Minibinder variants against D-aminoacyl-tRNA deacylase

Target, D-aminoacyl-tRNA deacylase: MRALVQRVSRARCTVNGEVTGAIGTGLVVLLGVSARDEAADADWMARKLSGLRIFPDSERLMNRDVLEAGGAALVVPQFTLFGDVARGRRPEFLEAARPERAEPLFERFCQALAATGVQVQRGVFRAHMEVELVNDGPVTIWVESPGREVAPPPAAARGDAAPRTSG

Starting binder: GDWIDIKIRNKDSNFKNDKYLKAIAFALMFLKIANKDKDFDPDDKDIDVDISIEEDSDNTFTLYAKIIYKDKEYAARATIEIN

Co-folded model of the target and the binder:
Amino acid sequence: MRALVQRVSRARCTVNGEVTGAIGTGLVVLLGVSARDEAADADWMARKLSGLRIFPDSERLMNRDVLEAGGAALVVPQFTLFGDVARGRRPEFLEAARPERAEPLFERFCQALAATGVQVQRGVFRAHMEVELVNDGPVTIWVESPGREVAPPPAAARGDAAPRTSG
Amino acid sequence: GDWIDIKIRNKDSNFKNDKYLKAIAFALMFLKIANKDKDFDPDDKDIDVDISIEEDSDNTFTLYAKIIYKDKEYAARATIEIN
């Protein structure tokens, strides 16, 4: 499981002109689900992200997590985190989970993150989403869940239900 | 215009691997384009991507991204610092 985390002063997700999630201070979590991910990857990722010390303390040192900062999380499904690009080539998404596998693990992640006490807002799976954010820093963190032993390549790598980011 | 300053703060993943740095740039560039162009589809067969990475120091990288979509060009540059 991959996450691209941005520290924000504000963020919102809009689908068809309607706000589906909005936060002030907190985290925007772009979440990608791999074909090999399981519930343990979602649970691990939620614990990892809730404990990231990327918020400033009184001395301006990054010693606080999102809970200590009184922040929230906006979680956005983002299969493009599994984008494999070569120079002058169309991107490939072979490692991304199929929609029927990705959606339950995205939900598992959101539930596991909320169980840490973080207030969770989210986008809509399989929707064209417009994501507006103000990166406060900038602070951007890439996190990948621990790997499993290499399995045979999955039969399908691209998820049609993986959310498309909207303009 | 489209500058992104990225501070990577996790030693558990291989951020010096070009594949991961390119995936980060790709995802962030797509987010920006999707907000500007409602018809932009990341799965479209008519997308060409060119991403290059320069190592400025042991833990500092400059990333150049170009996306060509149906004769439109989108360009961004990012500074990446790994802590």

The structures and binding effects described here, however plausible, are computed predictions and not measurements.

Variant 1. The Ala34Gln edit is predicted to boost affinity for the target. Ala34, in the binder's first helix, only grazes target His128. Glutamine lies against target His128 and Met129, hydrogen-bonding to the Met129 backbone through its side chain and to His128 through its own backbone. Binder Lys38 also engages His128, while binder Asp12 loses a salt bridge to target Lys48. A longer, polar side chain seems to suit this target loop, and the variant becomes the current lead.

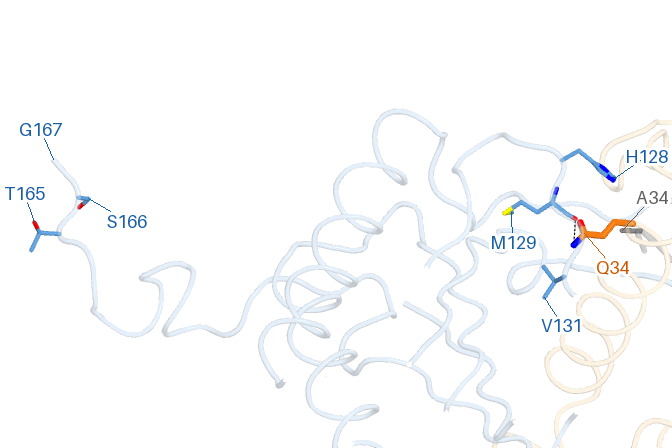
Ala34Gln near target His128, Met129 and Val131, with the old side chain gray, the new one orange and target residues blue. Each close-up shows one of several predicted models, with close polar atoms joined by dashes; the text counts only contacts that most of the models share.

Variant 2. Arg9Ile stabilizes the modelled complex. In the current lead, Arg9 of the binder's first strand rests against target Ile141. Isoleucine keeps that contact, reaches target Met62 and adds backbone hydrogen bonding with target Thr140. Its branched, nonpolar side chain favors strands and matches these hydrophobic neighbors, which may explain the gain. The edit is carried forward.

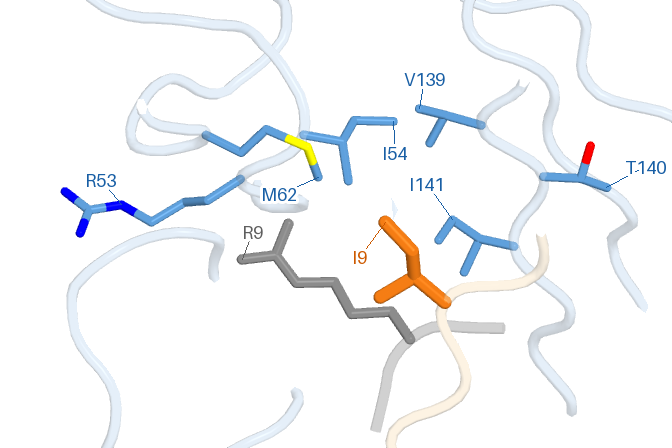
Arg9Ile with target Met62, Thr140 and Ile141.

Variant 3. The Ile24Asp variant is predicted to bind far less tightly than the current lead. Ile24, in the first helix, nestles against target Leu4 and Trp142. With aspartate there, no reliable binding arrangement emerges, so new contacts cannot be described. Burying a charge against these nonpolar side chains is the likely cost. Ile24 stays.

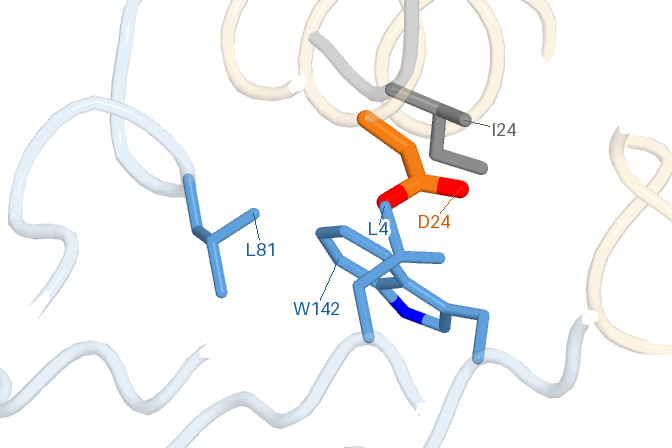
Ile24Asp, with the variant laid onto the earlier design's pose, beside target Leu4, Leu81 and Trp142.

Variant 4. With Lys38Ile, the binder is expected to bind much worse. Lys38 sits in the loop after the first helix, where it touches target His128 and hydrogen-bonds to it through the binder's backbone. The variant cannot be placed on the target with confidence. Isoleucine could in principle make the same backbone bond, so its branching may instead disturb the loop's shape, or the positive charge may be missed. The edit is dropped.

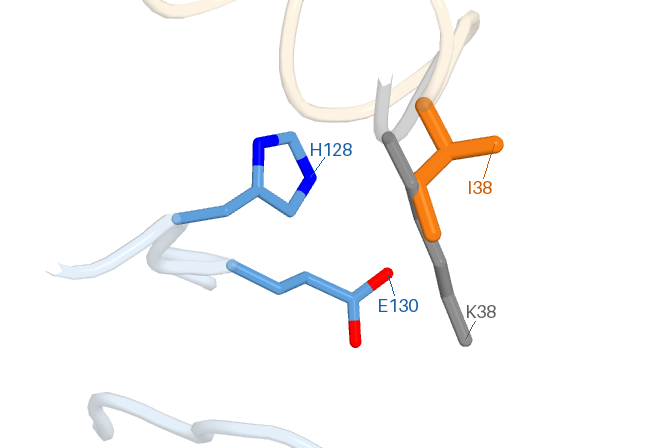
Lys38Ile near target His128 and Glu130.

Variant 5. The Ala27Thr edit raises predicted affinity. Ala27, in the first helix, only brushes target Thr80 and Leu81. Threonine fits against target Gln78 and Leu81 and hydrogen-bonds to both the side chain and backbone of Thr80. Its methyl and hydroxyl groups appear to suit this partly polar spot, even though binder Ile6, Phe30 and Leu31 lose contact with target Thr140, Thr80 and Val131, respectively. This variant becomes the current lead.

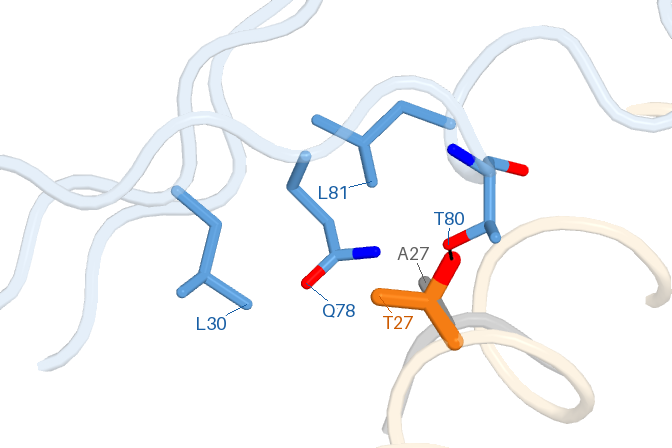
Ala27Thr among target Leu30, Gln78, Thr80 and Leu81.

Variant 6. Lys22Ala destabilizes the computed complex. Lys22, in the first helix, lies against target Val85, which alanine hardly reaches. Other contacts reshuffle: binder Phe30 moves from target Gln78 to Thr80, and binder Thr27 gains a hydrogen bond to the target Leu81 backbone, while binder Lys38 and Pro42 lose some packing. Lysine's long hydrocarbon stem probably provides useful cover for the valine, and it is retained.

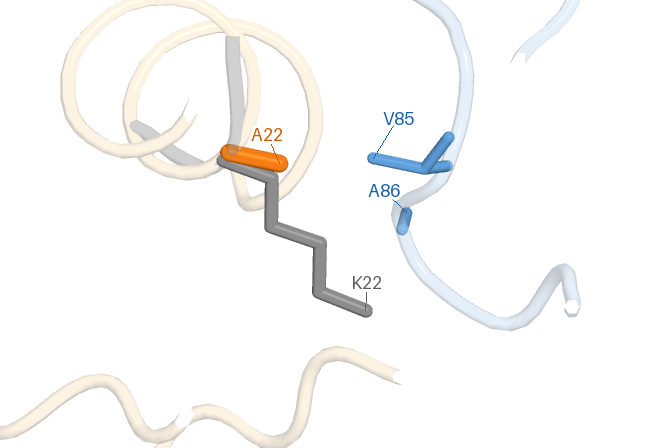
Lys22Ala beside target Val85 and Ala86.

Variant 7. The Asp37Tyr variant is predicted to bind less tightly than the current lead. This binder loop position makes only glancing contact with target His128, whether it holds aspartate or tyrosine. The ring gains nothing at the interface, and the contacts do not explain the decline. Asp37 stays.

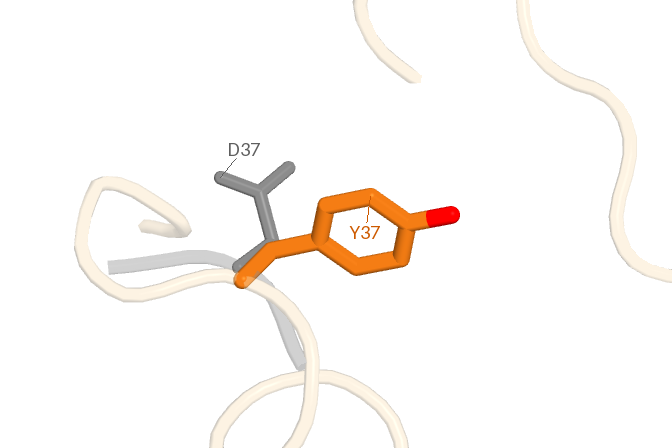
Asp37Tyr, with no target residue close enough to be drawn.

Variant 8. With Phe15Tyr, the binder is expected to bind about as well as before. Either ring, projecting from a binder loop, rests on target Trp142, and tyrosine adds a hydrogen bond to that residue's backbone. Binder Asn10 bonds there too, and contact with target Thr140 passes from binder Ile8 to Ile6. The added hydroxyl may simply trade bonds to water for a bond to the target. The current lead keeps Phe15.

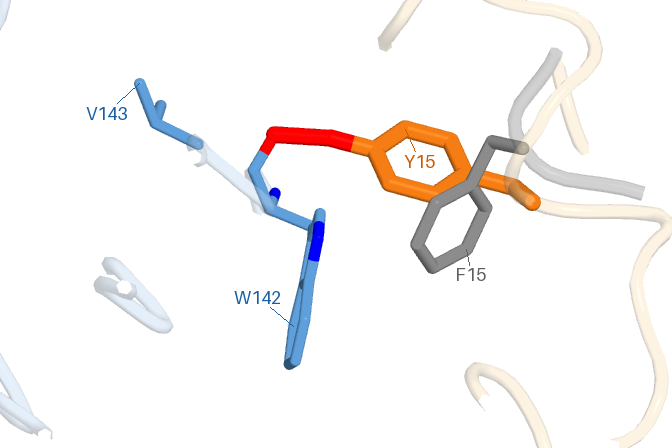
Phe15Tyr next to target Trp142 and Val143.

Variant 9. Together, the Leu28Ala and Ile51Leu edits compromise predicted affinity. Leu28, in the first helix, meets target Leu4, while Ile51, in the second strand, just skims target Val85. Neither replacement holds a consistent contact with the target, and binder Phe26, Phe30 and Lys38 also lose packing. A gap beside Leu4 is a plausible cause, but the effects of the paired edits cannot be separated. Neither is kept.

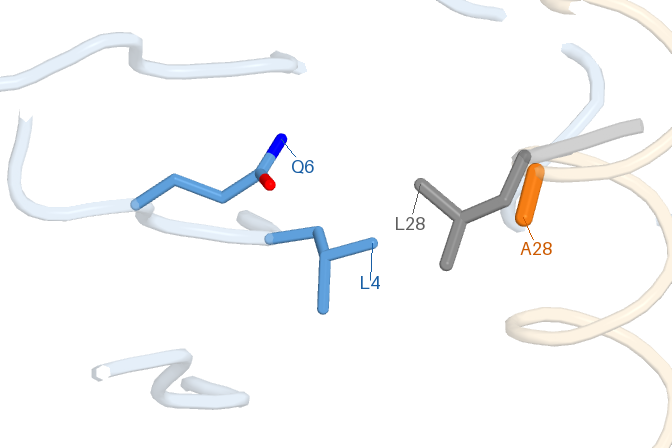
Leu28Ala near target Leu4 and Gln6.

Variant 10. Tyr20Lys with Leu31Arg, both in the first helix, stabilizes the modelled complex. Tyr20 lies against target Arg2 and Trp142 and hydrogen-bonds to target Glu144. Lysine gives up that packing and forms a salt bridge with Glu144, although it sits near the like charge of Arg2. At position 31, leucine's contact with target Leu30 gives way to hydrogen bonds from arginine to target Gln78 and the Met129 backbone.

Elsewhere, binder Asn10 bonds to the target Trp142 backbone, and binder Ile6 and Phe26 gain packing while Phe30, Asn35 and Lys38 lose some. Long, basic side chains that find polar partners may account for the improvement, but neither edit can be credited alone. Both pass into the current lead.

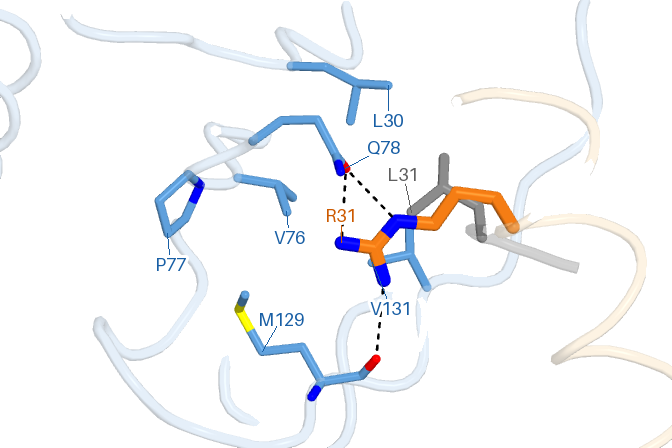
Leu31Arg with target Leu30, Gln78, Met129 and Val131.

Variant 11. The Ile51Ala variant is predicted to bind far more weakly than the current lead, and no trustworthy complex is obtained. Ile51 has only a marginal contact with target Val85, which hardly explains so large an effect. The isoleucine may instead support the binder's own core and second strand, a job alanine is too small to do. Ile51 stays.

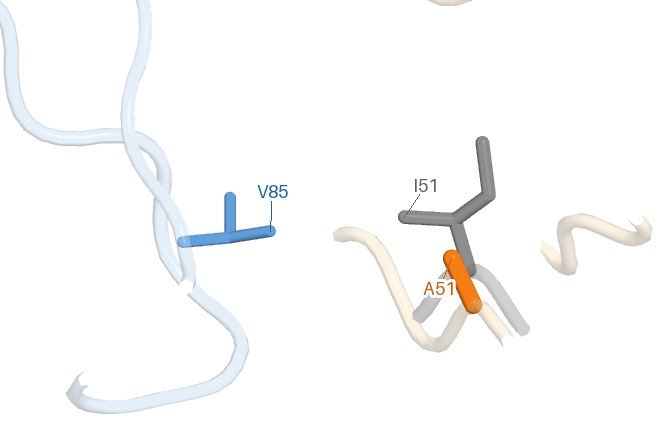
Ile51Ala near target Val85.

Variant 12. With Asn35Phe and Asp46Tyr, the binder ends up binding worse in the prediction. At position 35 of the first helix, a faint contact with target Val131 becomes fuller packing against Val131 and Glu132. In the following binder loop, Asp46 loses its salt bridge to target Arg90, and tyrosine finds no lasting partner. Binder Lys7 and Asp43 also slip off target Pro138 and Phe79, respectively. The lost charge pair may outweigh the new packing, though neither edit is tested alone. Both are discarded.

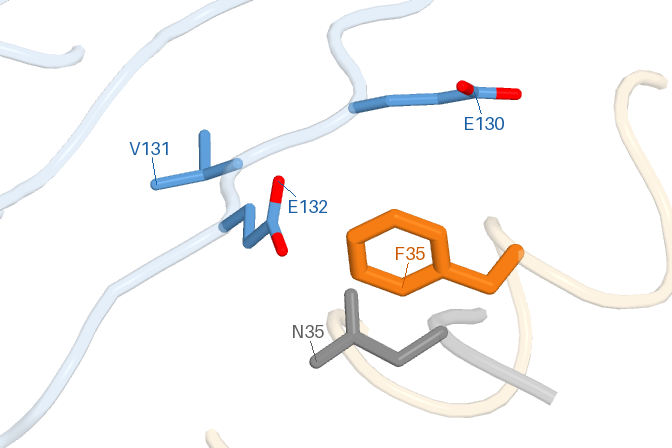
Asn35Phe beside target Glu130, Val131 and Glu132.

Variant 13. The Asp43Glu edit leaves predicted affinity about the same. Asp43, in a binder loop, hydrogen-bonds to target Gln78 and touches target Phe79. The longer glutamate loses the bond but contacts both Phe79 and Phe93 of the target. Small gains at binder Phe30, Gln34 and Pro42 come with losses at Lys7, Asn10 and Phe26, and the exchanges appear to cancel. The current lead keeps Asp43.

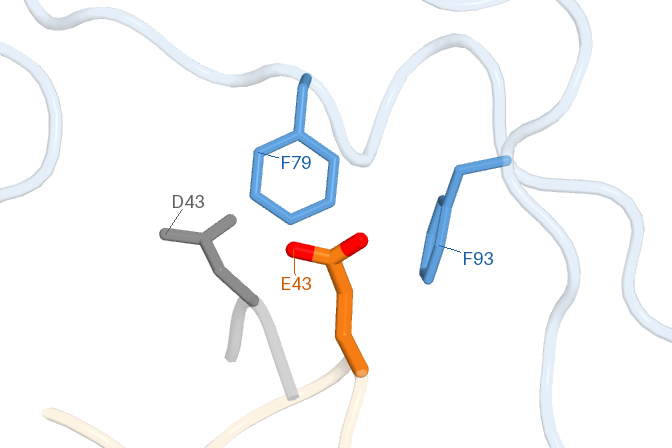
Asp43Glu, with the old binder laid onto the new pose, beside target Phe79 and Phe93.

Variant 14. Lys7Glu destabilizes the computed complex. Lys7, in the first strand, leans on target Pro138 and pairs backbone to backbone with target Thr140. Glutamate keeps only a slight touch on Thr140, and binder Asn10 loses its bond to the target Trp142 backbone. Reversing the charge and shortening the side chain seems to loosen the strand pairing. The edit is not adopted.

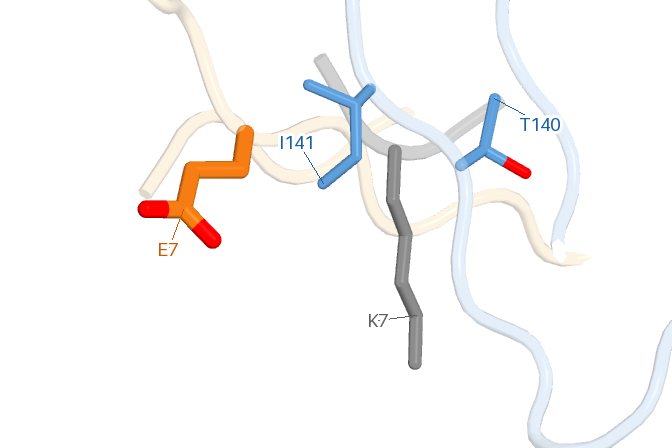
Lys7Glu, with the old binder laid onto the new pose, near target Thr140 and Ile141.

Variant 15. The Leu28Thr variant is predicted to bind much less tightly than the current lead. Threonine scarcely reaches target Leu4, and the binder shifts on the target. Hydrogen bonds from binder Asn10, Arg31 and Lys38 to target Trp142, Met129 and His128, respectively, disappear. Taken with the alanine in variant 9, this suggests that position 28 needs leucine's nonpolar bulk to seat the helix. Threonine's polarity and poor fit to helices may add to the cost. Leu28 stays.

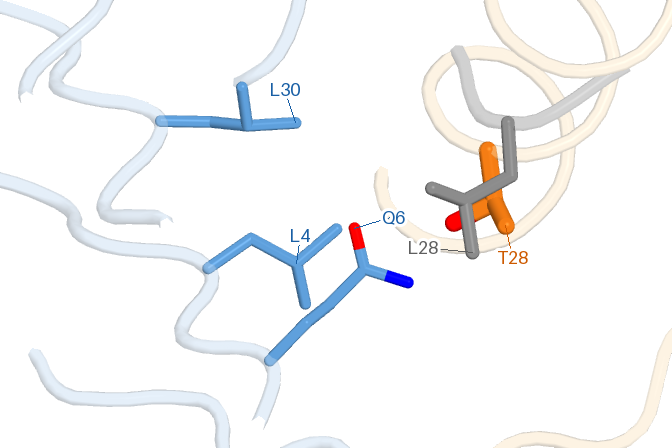
Leu28Thr near target Leu4, Gln6 and Leu30.

Variant 16. With Lys7Thr and Asn14Ser, the binder is expected to bind worse. Threonine preserves both the contact with target Pro138 and the backbone pairing with target Thr140, and loop position 14 has no regular target partner before or after. Farther away, binder Lys38 loses a salt bridge to target Glu130, while binder Asn35 gains contact with that residue. Both replacements of Lys7 remove a positive charge, which could matter, but the local contacts do not explain this result and Asn14Ser may contribute. Neither edit is kept.

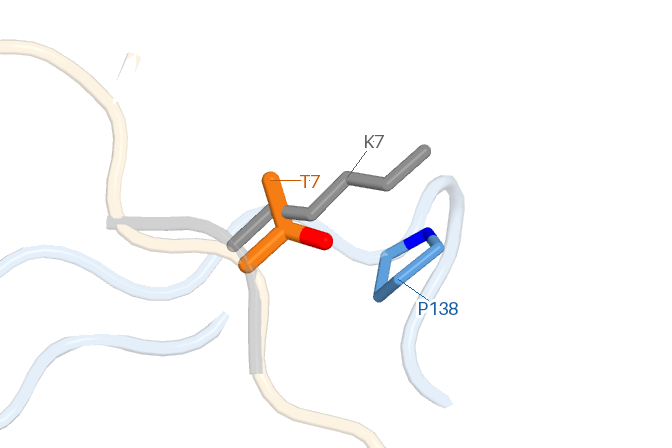
Lys7Thr beside target Pro138.

Variant 17. The Lys19Tyr and Phe40His edits together sharply reduce predicted affinity. Lys19, in the first helix, forms salt bridges with target Asp84 and Glu95. Tyrosine abandons them to lie against target Arg2 and hydrogen-bond to target Glu144. Loop position 40 only grazes target His128 with either ring. Binder Lys7, Ala23 and Asn35 gain contacts, while Phe26, Lys38 and Asp43 lose some. The broken salt bridges are a likely cause, although histidine could also unsettle the binder's loop. The current lead is unchanged.

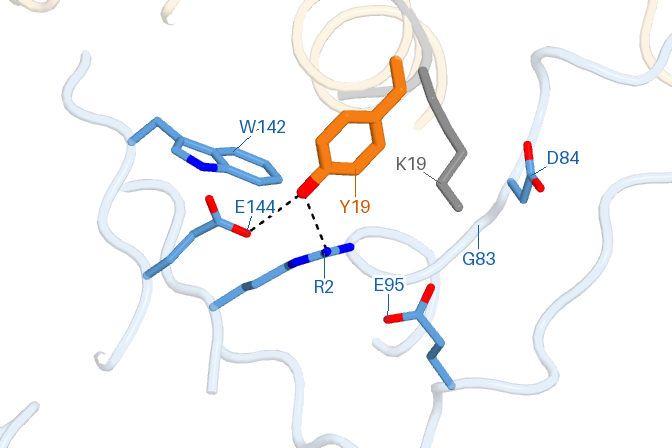
Lys19Tyr among target Arg2, Asp84, Glu95 and Glu144.

Variant 18. Asp43Glu with Ile51Ala greatly destabilizes the modelled complex. No dependable pose remains to show what becomes of binder Asp43's contacts with target Gln78 and Phe79, or of binder Ile51's light touch on target Val85. Asp43Glu alone makes little difference, whereas Ile51Ala alone has this same effect, so the alanine is the probable cause. The pair is dropped.

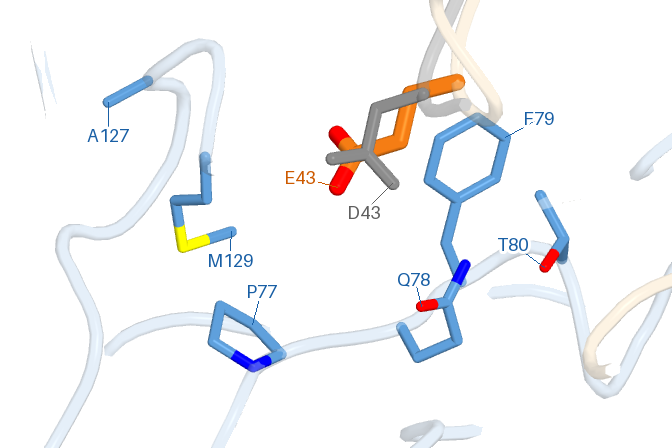
Asp43Glu near target Gln78, Phe79 and Thr80.

The best design overall is variant 10, which carries Arg9Ile, Tyr20Lys, Ala27Thr, Leu31Arg and Ala34Gln. It is predicted to bind far better than the starting binder, and its interface is modelled with confidence.

Final binder: GDWIDIKIINKDSNFKNDKKLKAIAFTLMFRKIQNKDKDFDPDDKDIDVDISIEEDSDNTFTLYAKIIYKDKEYAARATIEIN

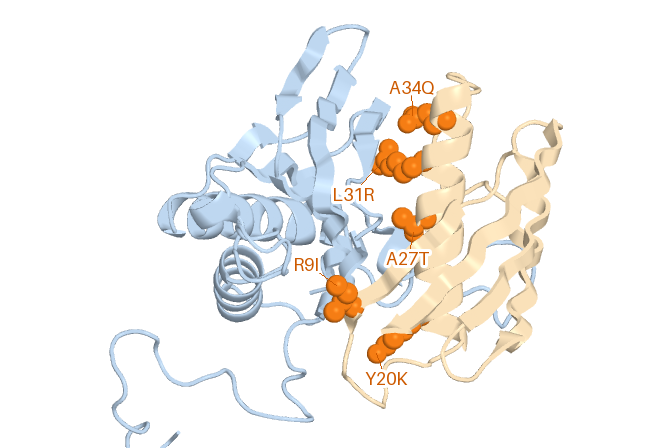
The whole final complex, with the target pale blue, the binder pale orange and the side chains that differ from the start as orange spheres.

Against this target, the predictions favor a binder helix with a nonpolar patch flanked by polar partners. Binder Ile24 and Leu28 cover target Leu4, with Ile24 and an aromatic ring at position 15 also meeting target Trp142. Along the same helix, the small hydroxyl-bearing Thr27 bonds to target Thr80, and the longer Arg31 and Gln34 reach the target Met129 backbone. Beside the helix, the binder's first strand pairs with target Thr140, preferring lysine at position 7 and hydrophobic isoleucine at position 9.

Around the rim, the predictions favor complementary charges: binder Lys19 for target Asp84 and Glu95, Lys20 for Glu144, Lys38 for Glu130, and Asp46 for Arg90. The support for positions 19, 20, 31 and 46 comes only from paired edits. Tyrosine at binder position 15 and glutamate at 43 are tolerated without benefit.

The changes to avoid are a charge at binder position 24, a smaller or polar residue at 28, shortening Lys22, isoleucine at 38 and aromatic replacements for the rim's charged residues. Ile51 should also keep its bulk, since even a residue that hardly meets the target can be essential to predicted binding.